# A minibinder against a bacterial DUF2147 protein

A phenylalanine marks this site on a bacterial DUF2147 domain-containing protein. It sits where a strand emerges from a largely greasy loop, with lysines and an arginine on the strands nearby. All structures and outcomes described here are computed predictions, and none comes from an experiment.

Target sequence: MRKLLTVATLLFAFTINAQTIFGKWNSTNEETGEVDSVIEIYKKDNKAYAKVVKIMDPARQNSVCTACEGENKNKKILGLDILTGLEKDEDEWSGGEILDPRNGKVYKCYIKLVKDNKLKIRGFIGVSLFGKTKYWERAE

Starting binder, 65 residues: GEDEEEEADFENEDDIDLLFRIIKEQNPGLSDAEARAVMNGGNAEIMTAGVRRFARIKRARRAAQ

Here is the predicted structure of the unmutated complex.
């Protein structure tokens, strides 16, 4: 049914209108402004997760999270879930956690599209007012 | 503009320790364990007041640089 393949293509165009945190995102180094990794946000069991899918520095391809605790201790950073368990709440995804693989710390977090191609990520302690914000740009 | 409540960023462990000290100063009856519980989400009102002072201190330190 060749006609059905054409319809499927049109349906994909409708599914990308305005909507989602899902897909690949460039994570930038705040000091240099350069992309240092690509993060893929994906859905599992109606929650959002994100994993490191690319590391730009050739010297760090086999780096591991030595500072992490529990099941993440000494896991390779490539493929590591760094956002876990986010639930949709109005215009944000929240209720989950972000892992900083540089120091192994886990923070509460929320994420939010601020533009179609720009994502706000805020990790925080206690309340969202005390935290740290990063912005990721949508990757191709 | 931003419509969100005032947000304050920490850069390192010294900033986290500063907030802990602020909470203890503002609430001298709290034990260390109770102040840590506040920082872990145990009392949003106390935490918010502490963060407000923290933000003022950080702004003043940047202005003095």

The binder begins with an acidic loop, followed by a short strand that pairs with the target's backbone at Leu129 and Gly131. Its first and third helices meet that phenylalanine, target Phe130. Each candidate makes one change to the baseline, the best design so far.

## Helix 3 and the target's phenylalanine

Problem: What happens when binder Phe54, in helix 3, changes to Tyr?

Solution: Predicted binding is stronger, and this candidate becomes the baseline. Both rings pack against target Phe130. Tyrosine keeps the aromatic surface and adds a hydroxyl, but no new contact accounts for the gain.

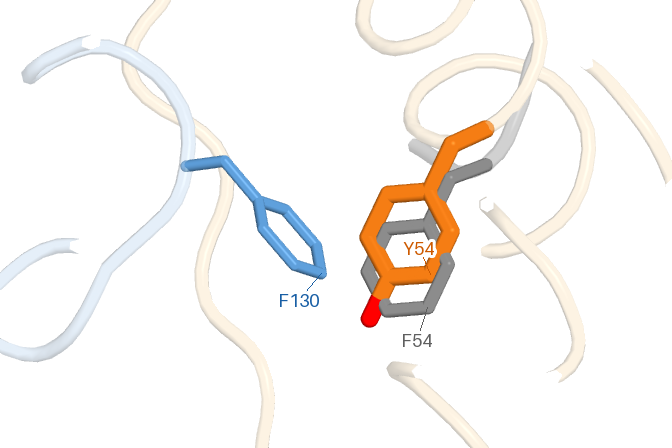
Binder Phe54 to Tyr beside target Phe130, with the old side chain gray, the new one orange and target residues blue. Only one of the repeated predictions is pictured each time, with dashes for its possible hydrogen bonds; the description keeps to bonds found in a majority of the models.

Problem: At the same position, how does Tyr54 to Val fare?

Solution: Predicted binding is far weaker, so Tyr54 stays. The ring rests on target Phe130, whereas the valine candidate has no reliable placement on the target. A short, branched side chain probably cannot fill the ring's space, even though it is hydrophobic.

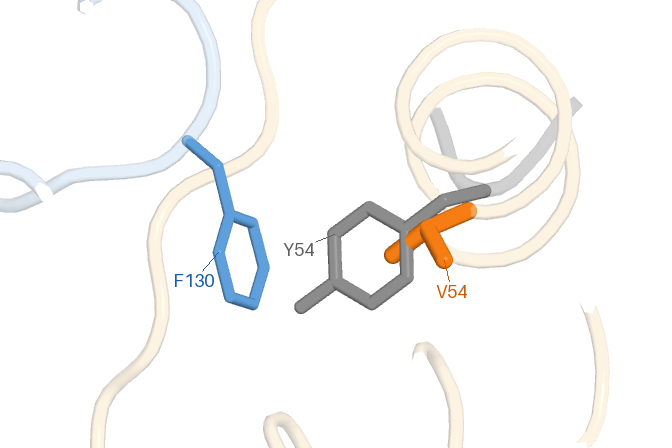
Binder Tyr54 to Val, with target Phe130.

Problem: One helical turn earlier, what does binder Val51 to Leu do?

Solution: The modelled interface deteriorates sharply, and Val51 is kept. Either residue packs against target Leu129 and Phe130, and the candidate even gains a salt bridge from binder Glu13 to target Lys105. These contacts do not explain the loss, though leucine may be too long for a snug space.

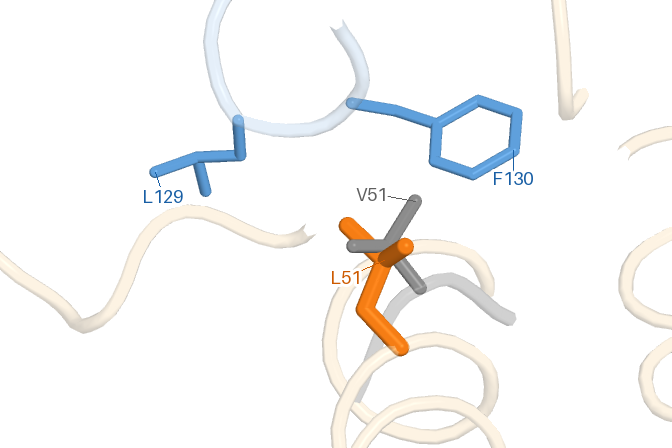
Binder Val51 to Leu, with target Leu129 and Phe130.

## The opening loop, the strand and helix 1

Problem: In the binder's opening loop, what is the effect of Glu6 to Met?

Solution: Predicted binding is about the same, and the baseline stands. Both side chains only graze target Leu129, so methionine's greasy character seems to find little use. A salt bridge appears between binder Glu4 and target Lys112 without an evident benefit.

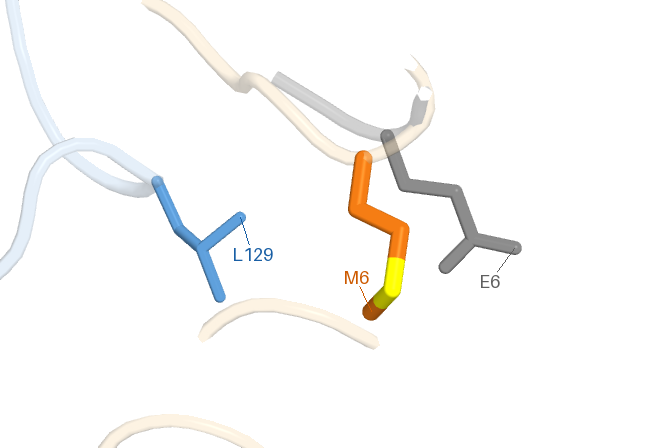
Binder Glu6 to Met, with target Leu129.

Problem: How does Asp9 to Leu, in the binder's strand, affect the design?

Solution: This is expected to hurt badly and is not kept. Asp9 forms a salt bridge with target Arg122 and lies against target Gly131. With leucine, no convincing complex is predicted, which suggests that the negative charge helps secure the strand beside the arginine.

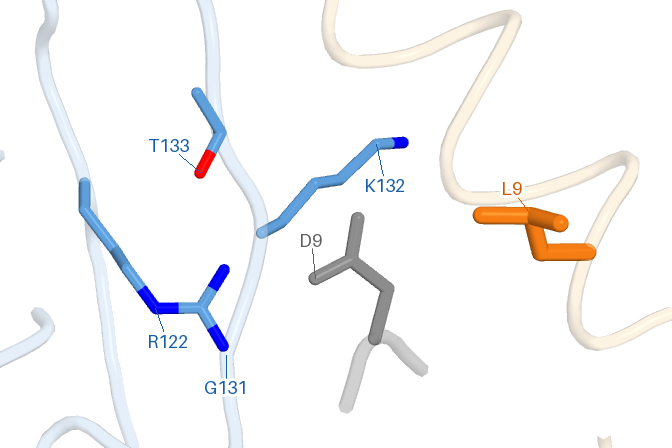
Binder Asp9 to Leu, laid onto the earlier design's pose, with target Arg122, Gly131, Lys132 and Thr133.

Problem: What follows from binder Glu13 to Trp in helix 1?

Solution: Predicted binding is much weaker, and Glu13 remains. The glutamate only brushes target Lys105 in this baseline, although the two form a salt bridge in several related models. Tryptophan leaves the binder's placement uncertain, perhaps because a bulky neutral ring suits this charged edge poorly.

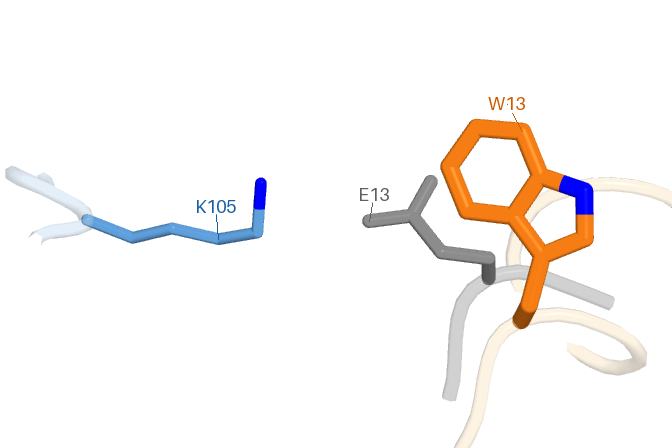
Binder Glu13 to Trp, with target Lys105.

Problem: Further along helix 1, how does binder Asp15 to Tyr perform?

Solution: It is expected to hurt greatly, so the baseline holds. Asp15 makes only glancing contact with target Phe130, and the tyrosine candidate has no dependable bound arrangement. So faint a contact does not explain the result; the ring might crowd the interface or disturb the binder's fold.

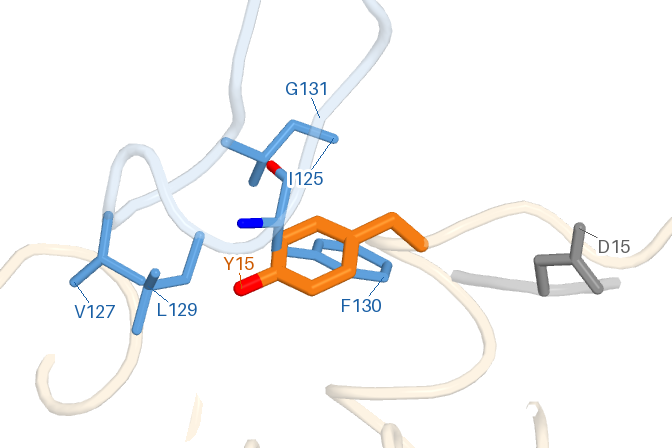
Binder Asp15 to Tyr, laid onto the earlier design's pose, with target Ile125, Val127, Leu129, Phe130 and Gly131.

## The face of helix 3

Problem: What does binder Met47 to Phe do in helix 3?

Solution: The modelled interface deteriorates, and Met47 is retained. Methionine packs against target Val127 and Phe130. Phenylalanine keeps both and also reaches target Gly126, yet the wider contact does not pay. A flexible chain may follow this surface better than a rigid ring.

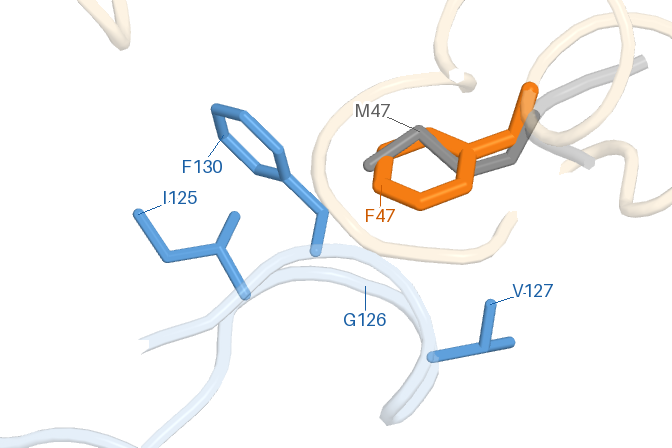
Binder Met47 to Phe, with target Ile125, Gly126, Val127 and Phe130.

Problem: What is the result of binder Tyr54 to Gln?

Solution: Predicted binding is far weaker, and tyrosine stays. The ring's packing on target Phe130 gives way to a complex that cannot be modelled with confidence. Glutamine offers a polar tip, as tyrosine does, but no ring. Taken with the phenylalanine and valine results, this points to aromatic surface as the important feature.

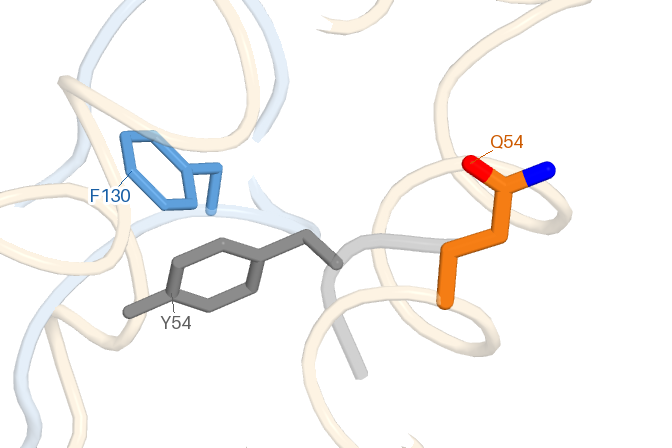
Binder Tyr54 to Gln, laid onto the earlier design's pose, with target Phe130.

## Around the target's loop

Problem: Near the binder's N-terminus, what comes of Glu2 to Asp?

Solution: Predicted binding is essentially unchanged, and the change is not adopted. Neither acid holds a lasting contact with the target, so shortening the side chain plausibly matters little. Binder Glu13 gains its salt bridge to target Lys105, with no clear overall effect.

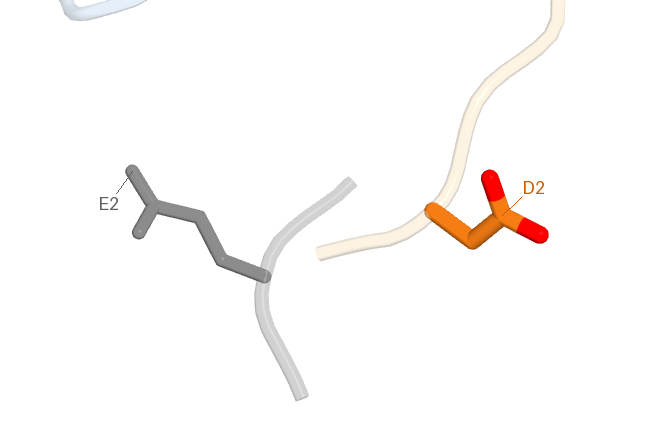
Binder Glu2 to Asp, with the old binder laid onto the new pose and no target residue near enough to draw.

Problem: In the binder's strand, how does Ala8 to Val fare?

Solution: The modelled interface improves, making this candidate the baseline. Valine preserves the backbone hydrogen bonds to target Arg122, Leu129 and Gly131 and adds packing on target Phe130. The salt bridge from binder Glu13 to target Lys105 also appears. The added packing may help, as may the preference of β-branched residues for strands.

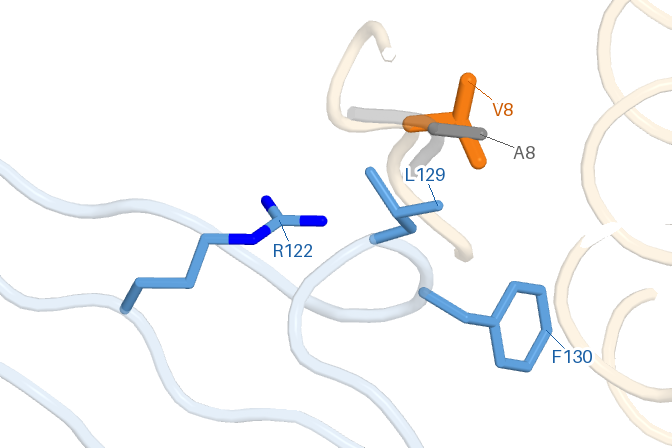
Binder Ala8 to Val, with target Arg122, Leu129 and Phe130.

Problem: What happens with Glu2 to Leu in the binder's opening loop?

Solution: This is expected to help, and Leu2 joins Val8 and Tyr54 in the baseline. The glutamate has no stable partner, while leucine packs against target Leu129. Covering that greasy side chain, which neither acid does, likely outweighs the accompanying loss of packing between binder Phe10 and target Tyr107.

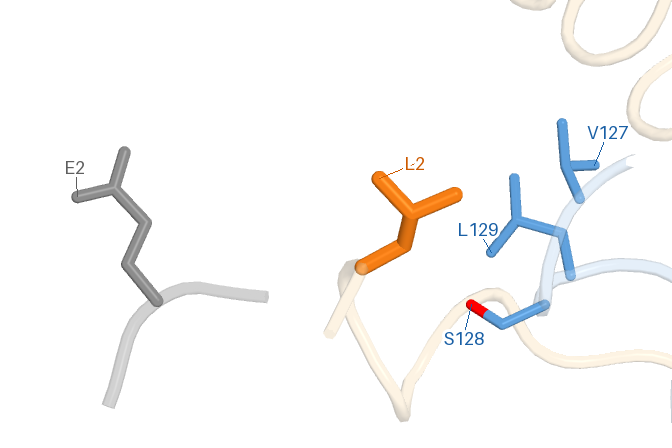
Binder Glu2 to Leu, with the old binder laid onto the new pose, beside target Val127, Ser128 and Leu129.

Problem: Early in helix 3, what is the effect of binder Ala44 to Pro?

Solution: The modelled interface is about as good as before, and Ala44 stays. Both residues make only light contact with target Val127. Proline often disrupts helices but can be tolerated near their beginnings, which may apply here.

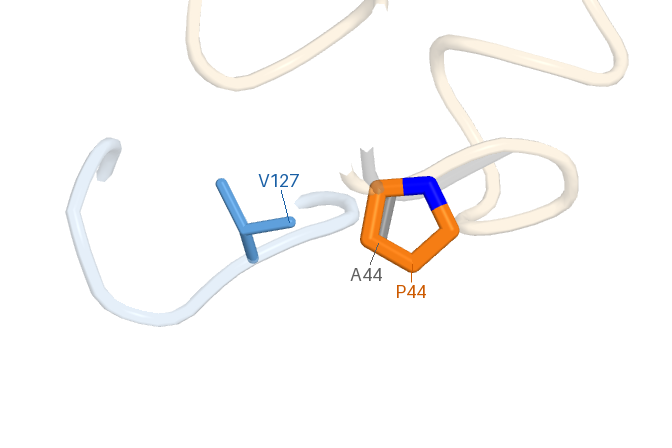
Binder Ala44 to Pro, with target Val127.

## The acidic loop and adjoining strand

Problem: How does Asp3 to Glu, in the binder's opening loop, turn out?

Solution: Predicted binding is weaker, so Asp3 is kept. Aspartate grazes target Leu129, while glutamate has no consistent contact. Binder Phe10 regains its packing on target Tyr107, and binder Glu4 no longer sits near the like-charged target Glu92. Both shifts look favorable, so the contacts leave the decline largely unexplained.

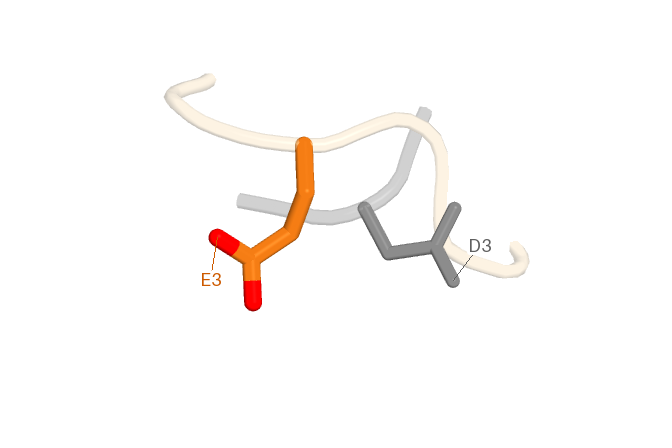
Binder Asp3 to Glu, with no target residue near enough to draw.

Problem: At that same position, what does Asp3 to Ile do?

Solution: It is expected to hurt, and the baseline is unaltered. A light touch on target Leu129 becomes a light touch on target Ser128, and binder Glu7 stops packing against target Leu129. Since both an acidic and a hydrophobic replacement fall short, aspartate's particular shape may help organize the loop.

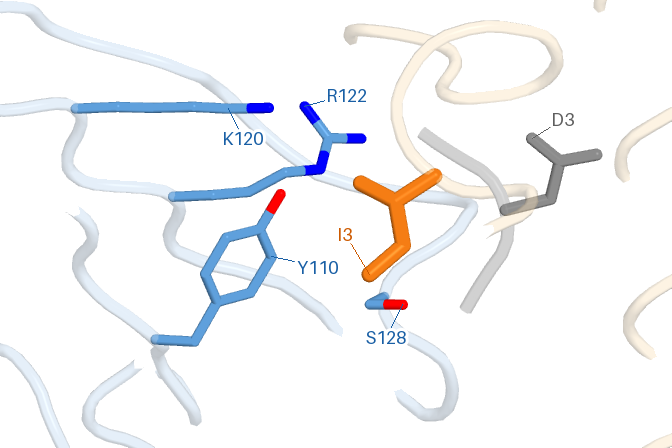
Binder Asp3 to Ile, with target Tyr110, Lys120, Arg122 and Ser128.

Problem: With Leu2 now present, what follows from binder Val8 to Ala?

Solution: The modelled interface deteriorates, and Val8 remains. Position 8 keeps its backbone hydrogen bonds to target Arg122, Leu129 and Gly131. However, binder Phe10 loses its packing on target Lys132, and binder Met39, in helix 2, loses a backbone hydrogen bond with target Gly126. Valine, favored in both comparisons, may help seat the binder as a whole.

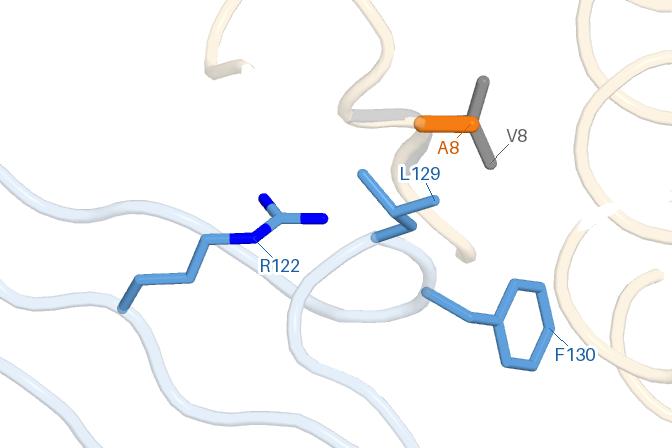
Binder Val8 to Ala, with target Arg122, Leu129 and Phe130.

Problem: Just before the binder's strand, how does Glu7 to Ile fare?

Solution: Predicted binding is much weaker, so Glu7 stays. The glutamate hydrogen-bonds to target Tyr110, forms salt bridges with target Lys120 and Arg122, and packs against Arg122 and Leu129. Isoleucine merely skims the latter pair. Binder Glu4 also loses its salt bridge to target Lys112. Relief of its closeness to target Glu92 and new packing of binder Asp9 on target Gly131 apparently cannot replace the lost polar network.

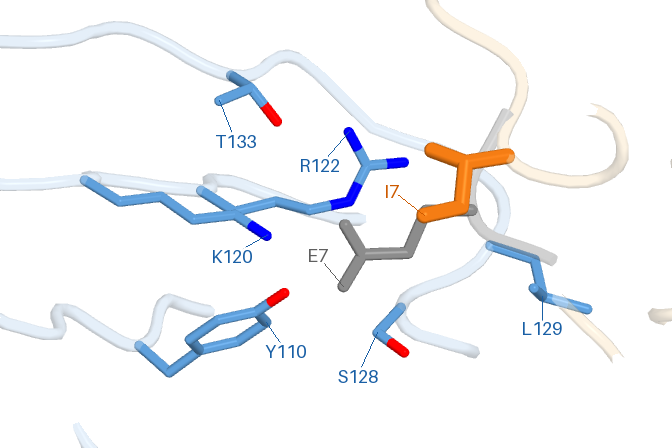
Binder Glu7 to Ile, with target Tyr110, Lys120, Arg122, Ser128, Leu129 and Thr133.

Problem: Next door in the loop, what is the result of binder Glu6 to Leu?

Solution: Predicted binding holds roughly level, and the baseline is retained. A faint contact with target Leu129 becomes real packing, and binder Phe10 again meets target Tyr107. Like methionine, leucine brings no clear gain, suggesting that this position is tolerant and peripheral.

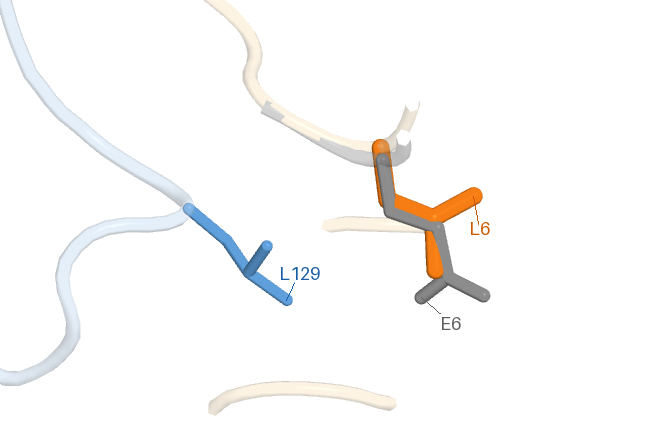
Binder Glu6 to Leu, with target Leu129.

## The whole interface

The best design carries Phe54 to Tyr, Ala8 to Val and Glu2 to Leu. Its predicted binding is far stronger than the starting binder's, and its interface is modelled with confidence.

Final sequence: GLDEEEEVDFENEDDIDLLFRIIKEQNPGLSDAEARAVMNGGNAEIMTAGVRRYARIKRARRAAQ

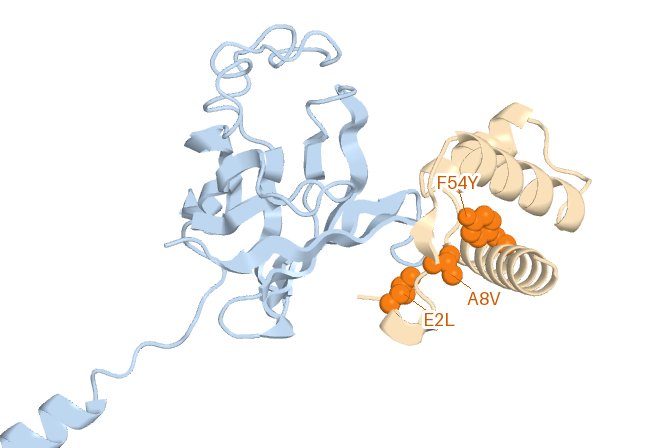
The final complex, with the target pale blue, the binder pale orange and side chains that differ from the start as orange spheres.

The predictions favor a close hydrophobic fit around target Phe130 and Leu129. That means an aromatic ring at binder position 54, preferably tyrosine, with compact Val51, flexible Met47 and a leucine at position 2. Binder Phe10, Ile16 and Leu19 also pack on Phe130, and Thr48 on Leu129, though these go untested.

They also favor a binder strand paired with the target's backbone, with valine at position 8. Acids belong opposite the target's basic residues: binder Glu7 at Lys120 and Arg122, Asp9 at Arg122, and Glu13 at Lys105. Binder positions 6 and 44 tolerate the changes tried.

The modelled results argue against removing the ring at binder position 54, adding bulk at 47 or 51, placing large aromatics at 13 or 15, replacing Asp3, or trading Glu7 or Asp9 for a greasy side chain.